# Editing a minibinder against the thioesterase PaaI

The target was the bacterial hydroxyphenylacetyl-CoA thioesterase PaaI.

Target sequence: MSEKEALRIAEFMRQHDQVAVWLGVEILEVRPGYARLAMTVREDMLNAAGVCQGGVTFSLADFAFAVAANSHGRVALAVSAQIYYPSAARLGDRLVAEAREINLTEKAGIYEVEVRREEGPLVAFFTGQVVRRPDSFPLP

Starting minibinder sequence: MTAKELAEEFERQYERLRDLLRKATDPAVKQQLLRALIQAKAGAVKAQQVVDNDPEILAQLEEIYRKLSELIAKQ

Predicted complex (target, then binder):
């Protein structure tokens, strides 16, 4: 799978995933098995304590994971994920999610995602597993 | 160990666990190693945040480090 094809899949996902649209995801870099994405924390993303809601951060990491996992051109479906939140993000913070493939086999993939404030600390660390279907990713 | 030394030890465990995950084939082993990977990352981050080598916090982190070392040794 070429970088051009991986990016085409990522852009299709960014445009058609309603959660990604709501997050305001920007694609920074995509390669097979790798994704680097950004978003900016908005007021409607804050929890009662005034910091970015953990589910918003999870959604960014999950989307980066999905982009990296589907970047090989085959449908990849998440089957498990875990997340650790070492620090909070605040209103106006630019968050960068970097998804990296750890392991890939015919039927499965393992990924890690670091979410950091731009030039700042780790906000979340995510790991996830996918099952890979034989089906090609549905691009028009 | 000091907080700084412990953070460095957790980073070494993290790298070792990533290497083990790159080679793992058994689904149950993969799940176990993934849980351990998060624990090593968390250990490193928490150790970096320890103030004045607080002995209660260091003792908690050292127990986690020891358990991860046992897991890695069994691989």
């Amino acid at each position: 799978m070429s970088e051009k094809e991986a990016l085409r899949i990522a852009e299709f996902m960014r445009q058609h995933d309603q959660v990604a649209v709501w997050l305001g995801v920007e694609i920074l870099e995509v390669r097979p098995g790798y994704a680097r994405l950004a978003m900016t924390v908005r007021e409607d993303m804050l929890n009662a304590a005034g910091v970015c809601q953990g589910g918003v951060t999870f959604s960014l990491a999950d989307f980066a994971f999905a982009v990296a996992a589907n970047s090989h051109g085959r449908v990849a479906l998440a089957v498990s994920a875990q997340i650790y939140y070492p620090s909070a993000a605040r209103l106006g913070d630019r968050l960068v999610a970097e998804a990296r493939e750890i392991n890939l086999t015919e039927k499965a993939g393992i990924y890690e995602v670091e979410v950091r404030r731009e030039e700042g600390p780790l906000v979340a660390f995510f790991t996830g597993q996918v099952v890979r279907r034989p089906d090609s990713f549905p691009l028009p | 160990m000091t907080a700084k030394e412990l953070a460095e030890e957790f980073e070494r465990q993290y790298e070792r666990l990533r290497d083990l995950l790159r080679k793992a084939t058994d689904p149950a082993v993969k799940q176990q190693l993934l849980r351990a990977l998060i624990q090593a990352k968390a250990g490193a981050v928490k150790a970096q945040q320890v103030v004045d080598n607080d002995p209660e916090i260091l003792a908690q982190l050292e127990e986690i480090y020891r358990k991860l070392s046992e897991l890695i040794a069994k691989q």

All structures and binding effects described here were predicted by computation, and none was measured.

## Helix 2 and the target's strands

Note on K46I: it weakened predicted affinity for the target. In binder helix 2, both lysine and isoleucine only grazed target Tyr84. Elsewhere, binder Leu37 lost target Phe125 and binder Arg18 neared the like-charged target Arg100, but other contacts formed, leaving the cause unclear. The starting design remained the running best.

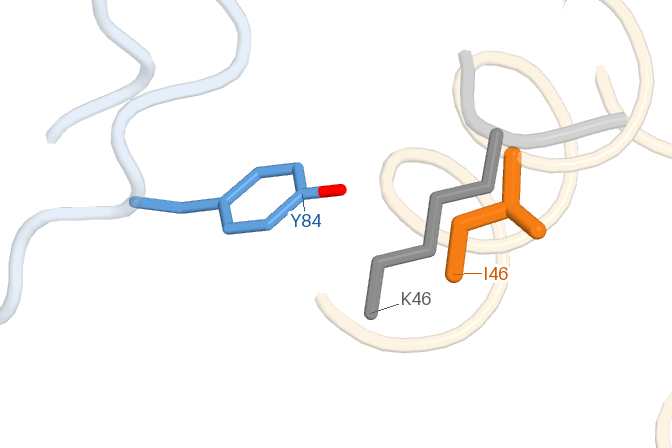
K46I beside target Tyr84, with the old side chain in gray, the new one in orange and the target in blue. Only one of the repeated predictions is pictured each time, with dashes for its possible hydrogen bonds; the text goes by what most predictions agree on, which may be fewer bonds.

With L37W, the computed affinity stayed about where it was. Leu37 in binder helix 2 had rested on target Phe125, whereas tryptophan lay against target Ile102, Glu112 and Thr127. Binder Arg18, Leu34 and Ile38 each lost some packing, so the large ring may have gained its contacts at its neighbors' expense. The edit was not kept.

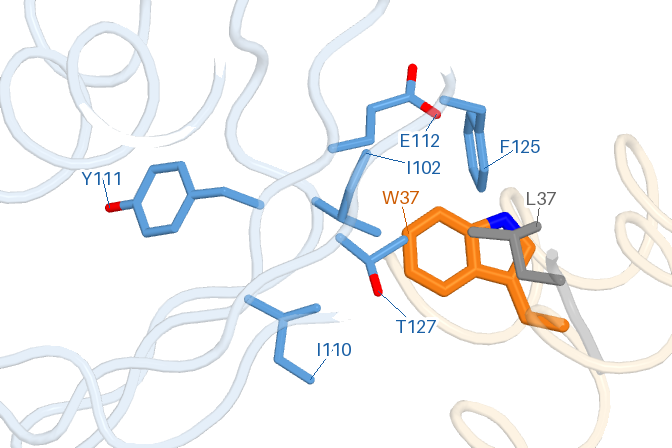
L37W among target Ile102, Glu112, Phe125 and Thr127.

## The face formed by helices 1 and 2

The mutant carrying L21M, K23N, K46V and Y65K, compared with the running best, was predicted to reduce affinity sharply. It had no reliable bound arrangement. Leu21 in binder helix 1 had packed against target Ile102 and made a backbone hydrogen bond to target Asn103, while the other edited residues had made little or no contact. That made L21M a suspect, though it was not tested alone.

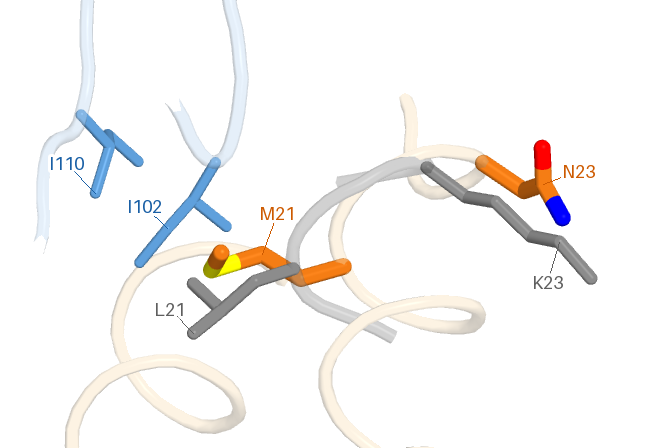
L21M and K23N, shown with target Ile102 and Ile110.

Note on L21V, R35S, L37W and K41Y: together they greatly weakened predicted affinity, and the binder could not be placed with confidence. Binder Lys41 had formed a salt bridge with target Glu114 and lain against target Leu122 and Phe125. Tyrosine could not supply that charge, and valine shortened the side chain facing target Ile102. Either change may have mattered.

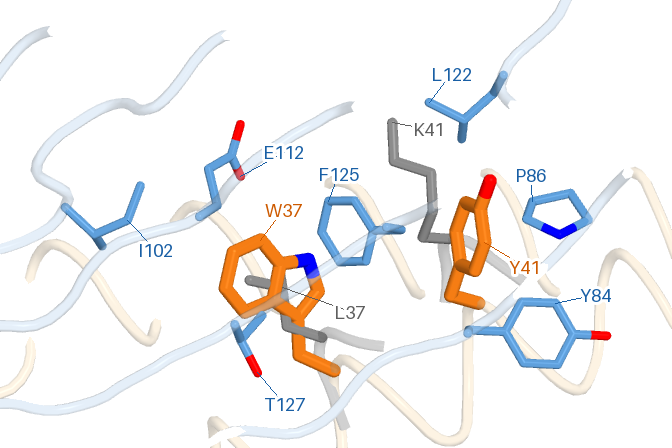
K41Y and L37W, shown with target Ile102, Glu112, Leu122 and Phe125.

With R18K, L21E, I38L and V45M, modelled affinity fell steeply, and no dependable complex emerged. Binder Arg18 had paired with target Glu112, and binder Ile38 had sat against target Gln82, Phe125 and Thr127. Placing a charged glutamate against target Ile102 was plausibly costly, but its effect could not be separated from the rest.

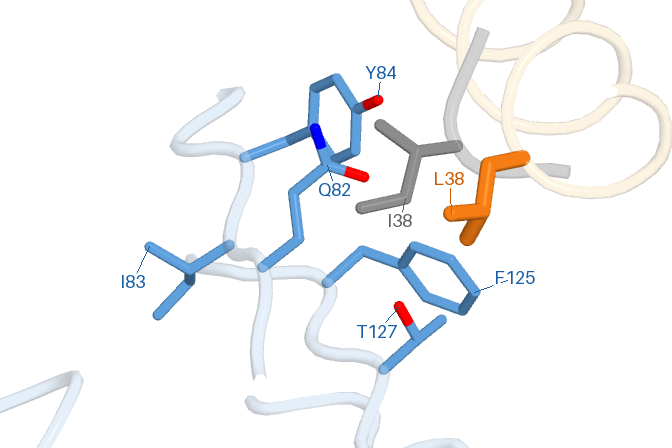
I38L near target Gln82, Phe125 and Thr127.

The combination of Q31Y, L34F, L37A and K46I was predicted to leave affinity far below that of the running best. Its placement on the target was uncertain. Binder Leu34 had nestled among target Ile110, Thr127 and Gln129. Phenylalanine may have crowded that site, while alanine at binder position 37 probably could not reach target Phe125. None of these combined mutants was carried forward.

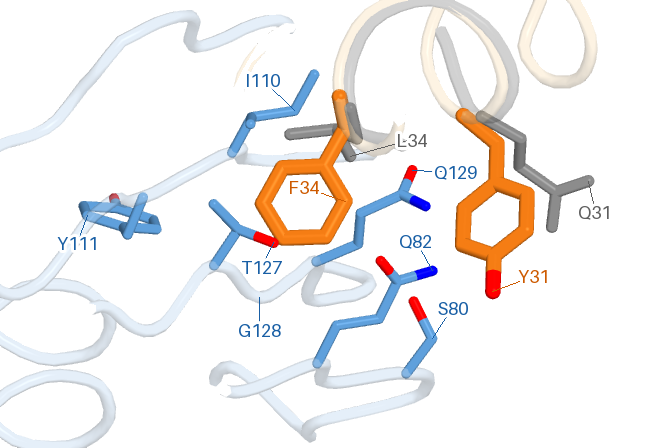
L34F and Q31Y laid onto the earlier design's pose, near target Ile110, Thr127 and Gln129.

## Hydrophobic contacts at target Tyr84 and Ile110

Note on A42I: it improved predicted affinity for the target. Both side chains, in binder helix 2, contacted target Tyr84, and the larger isoleucine probably covered the aromatic ring better. Binder Leu21 also gained target Ile110, and binder Ala24 gained a backbone hydrogen bond to target Asn103, although some packing on target Phe125 and Leu122 disappeared. This mutant became the running best.

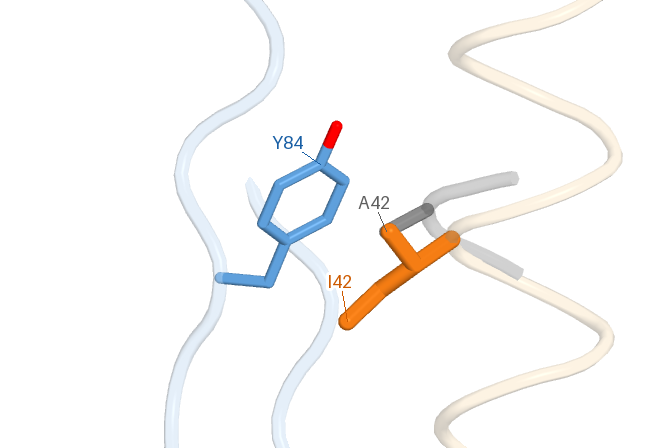
A42I beside target Tyr84.

With L21F and I42A, computed affinity dropped a long way, and the binder had no trustworthy placement. The edits undid the previous gain and put an aromatic ring where binder Leu21 had met target Ile102 and Ile110. Because the starting design had docked with Ala42, the failure to dock suggested that phenylalanine fitted poorly at position 21.

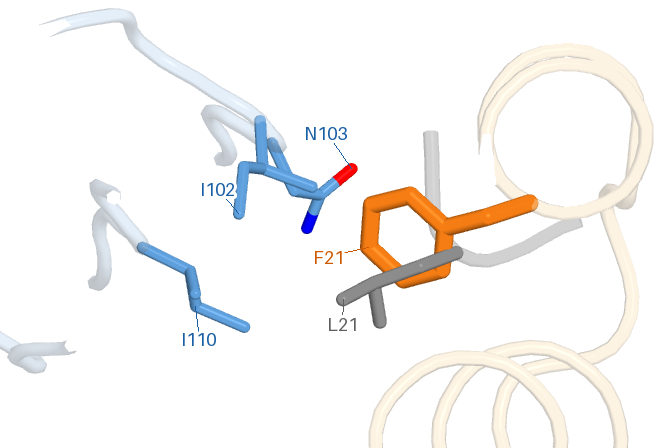
L21F near target Ile102, Asn103 and Ile110.

L34T, compared with the running best, was predicted to reduce affinity severely. Leucine had spanned target Ile110, Thr127 and Gln129, whereas threonine touched target Ile102 and Ile110 in a shifted pose. Some new contacts formed, but binder Arg18 lost its salt bridge and binder Leu21 its backbone hydrogen bond. The smaller, more polar side chain apparently could not hold the helices in register.

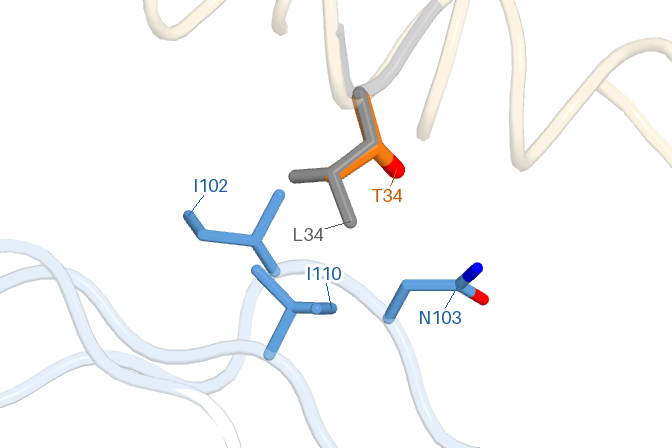
L34T near target Ile102, Asn103 and Ile110, with the old binder laid onto the new pose.

## The loop at target Pro86

Note on Q49E: it left predicted affinity about as it was. Gln49 in binder helix 2 had hydrogen-bonded to the backbone of target Pro86. Glutamate, which lacks the amide donor, only brushed that residue, suggesting that the bond contributed little. Gln49 was retained.

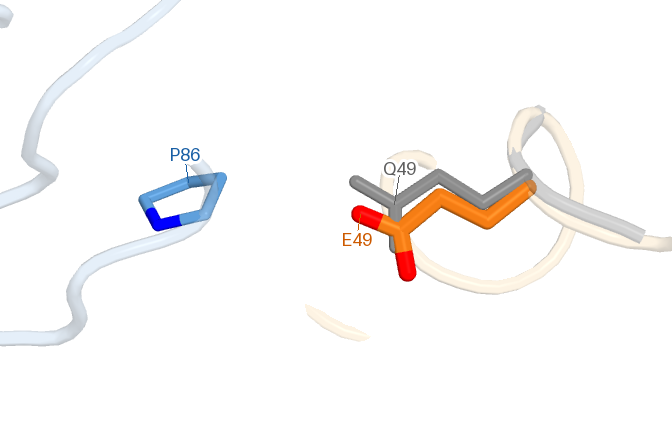
Q49E beside target Pro86.

With Q49Y, expected affinity fell sharply. No credible complex remained in which to inspect the contact with target Pro86. Since glutamate had given up the hydrogen bond at little cost, the bulk of tyrosine beside this loop seemed the likelier problem.

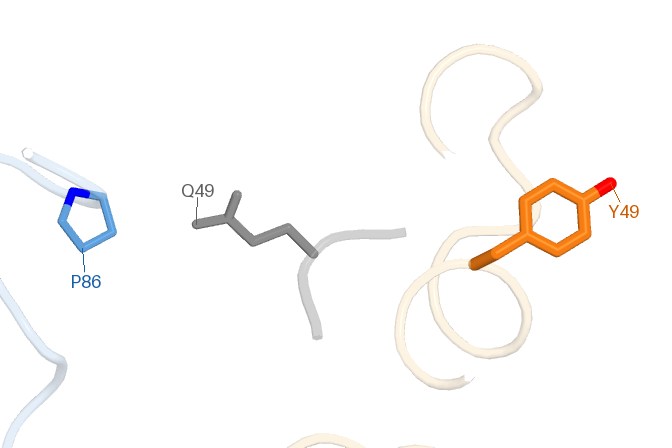
Q49Y laid onto the earlier design's pose, beside target Pro86.

## Around target Asn103

K30L, compared with the running best, was predicted to reduce affinity. Lys30, early in binder helix 2, had hydrogen-bonded to target Asn103 and packed against both it and target Ile110. Leucine kept only the Ile110 contact. Binder Leu21 and Val45 also lost packing, so the contacts did not single out a cause, and the edit was dropped.

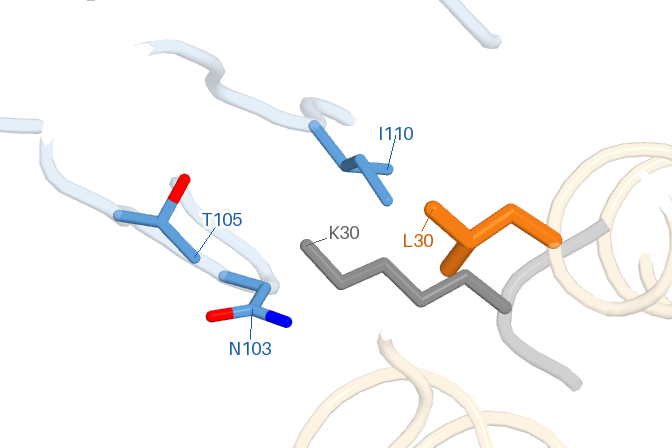
K30L near target Asn103, Thr105 and Ile110.

Note on R22K, K30Q, Q31N and V50G: together they improved predicted affinity. Binder Lys22 kept the backbone hydrogen bond to target Asn103 and added packing on target Ile102. Binder Gln30 kept target Ile110 but lost Asn103, and binder Asn31 preserved a hydrogen bond to target Gln129. Position 50, in a binder loop, made no lasting contact before or after. No single edit could be credited, and all four entered the running best.

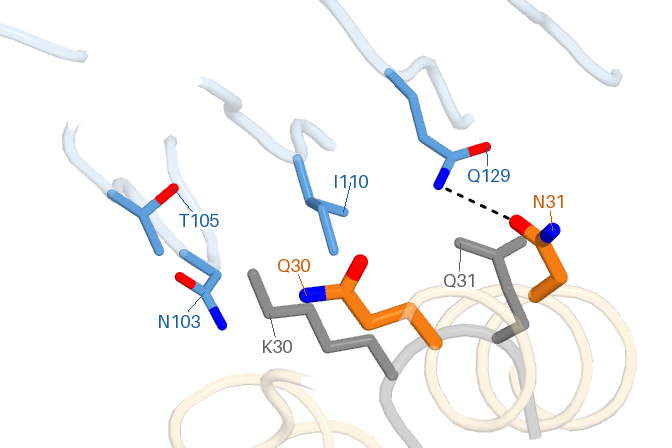
K30Q and Q31N near target Asn103, Ile110 and Gln129.

With F10L and K22R, modelled affinity rose. Position 10 in binder helix 1 had no steady contact with the target, and the restored Arg22 gave up target Ile102 while keeping its backbone bond. Binder Leu21 regained target Ile102 and Ile110, though some packing on target Phe125 and Tyr84 was lost. The helices may have settled differently, through either edit. Both were carried forward.

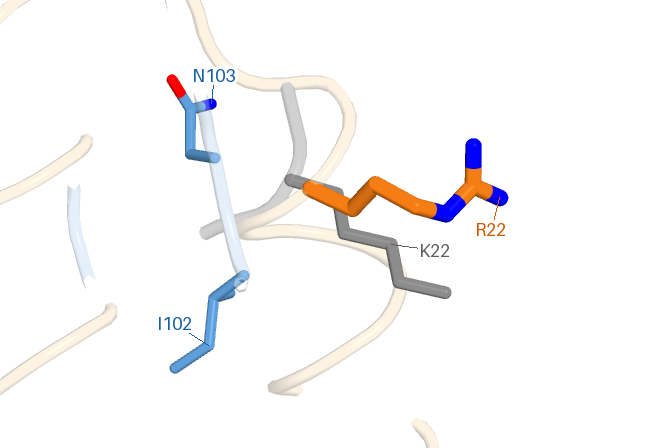
K22R beside target Ile102 and Asn103.

## Across the strands, from target Ile102 to Phe125

The mutant carrying L21F, Q30E, L34H and K41W was predicted to bind far more weakly than the running best. It could not be docked convincingly. The edits replaced both binder leucines that met target Ile110 and removed the charge paired with target Glu114, so several losses may have compounded.

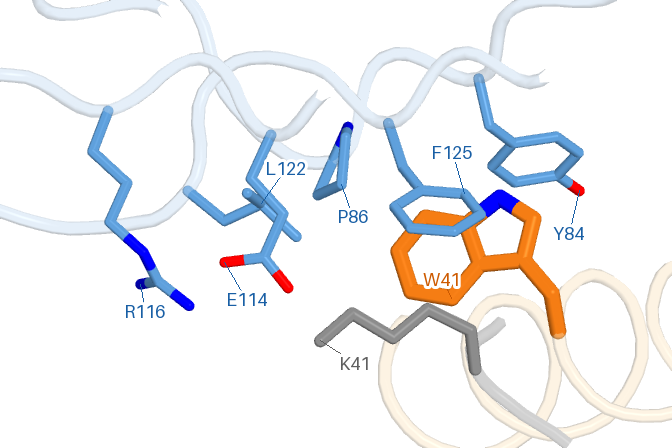
K41W among target Glu114, Arg116, Leu122 and Phe125.

Note on Q30A: it improved predicted affinity. Binder Gln30 had leaned on target Ile110, which alanine scarcely reached. Binder Leu21, Ile38 and Val45 gained packing on target Asn103, Gln82 and Tyr84, respectively, while binder Arg18 lost contacts with target Glu101 and Ile102. A small, helix-favoring residue may have let the rest of the face seat better. This mutant became the running best.

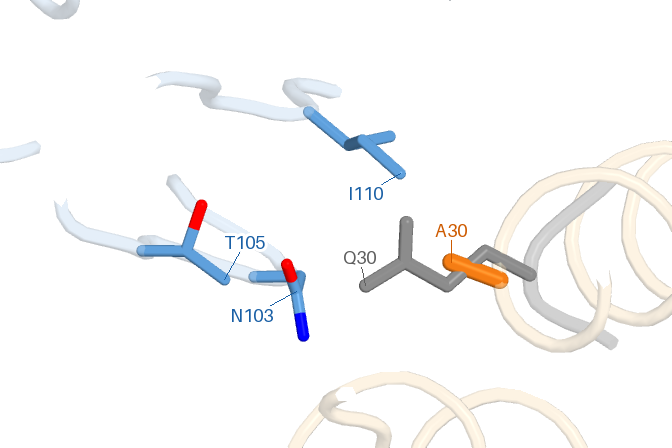
Q30A near target Asn103, Thr105 and Ile110.

With K41R and K46T, computed affinity fell steeply. Binder Arg41 reproduced the lysine's contacts, pairing with target Glu114 and lying on target Phe125 near the like-charged target Arg116. Binder Lys46 had by now packed against target Tyr84, which threonine only skimmed. That modest change did not explain so large a drop, and neither edit was isolated.

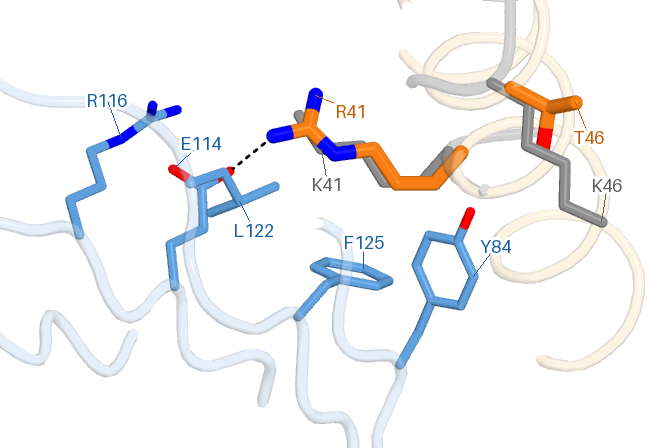
K41R and K46T near target Tyr84, Glu114, Arg116 and Phe125.

L21I, compared with the running best, was predicted to reduce affinity. Leucine had packed against target Ile102, Asn103 and Ile110, whereas isoleucine kept only the Ile102 packing and the backbone bond to Asn103. Binder helix 2 also lost contacts with target Gln82 and Tyr84. Branching closer to the backbone probably suited this site less well, and Leu21 was retained.

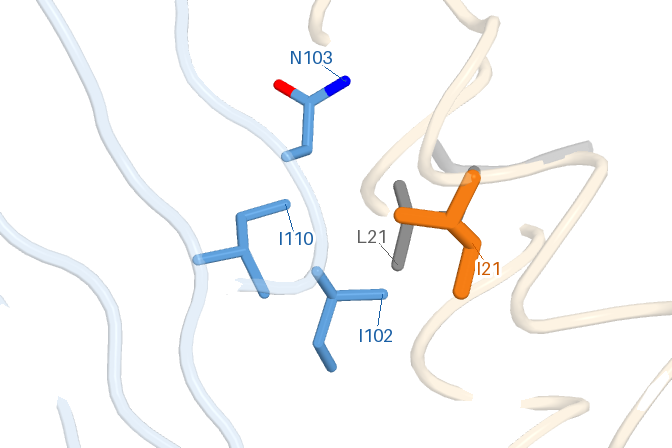
L21I near target Ile102, Asn103 and Ile110.

## The whole interface

The best design overall was the mutant produced by Q30A. It differed from the start by F10L, K30A, Q31N, A42I and V50G, and was predicted to bind far better, with a confidently modelled interface.

Final sequence: MTAKELAEELERQYERLRDLLRKATDPAVANQLLRALIQAKIGAVKAQQGVDNDPEILAQLEEIYRKLSELIAKQ

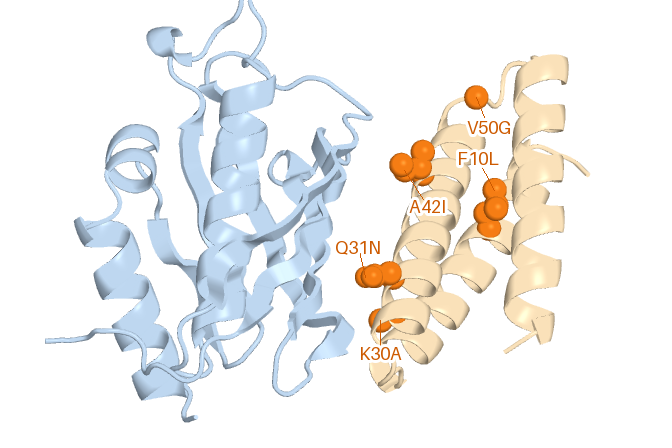
The final complex, with the target in pale blue, the binder in pale orange and the side chains that differ from the start as orange spheres.

The predictions favored aliphatic side chains laid across the target's strands. Binder Leu21 covered target Ile102, Asn103 and Ile110, and binder Leu34 covered target Ile110, Thr127 and Gln129. Every mutant that replaced either leucine fared worse. Binder Ile38 met target Gln82 and Thr127. At target Tyr84, isoleucine was preferred to alanine at binder position 42, with binder Val45 and Lys46 alongside.

Polar contacts bordered this patch in the favored design. Binder Tyr14 and Arg18 engaged target Glu112, binder Lys41 paired with target Glu114, binder Asn31 bonded to target Gln129, and backbone hydrogen bonds held target Asn103. At binder position 30, alanine was favored over glutamine despite making less contact.

The predictions argued against isoleucine or phenylalanine at binder position 21, leucine at 30, threonine at 34, isoleucine at 46 and tyrosine at 49. Extra bulk at 37 brought no gain. They also favored keeping binder Lys41, although it was only ever replaced alongside other edits.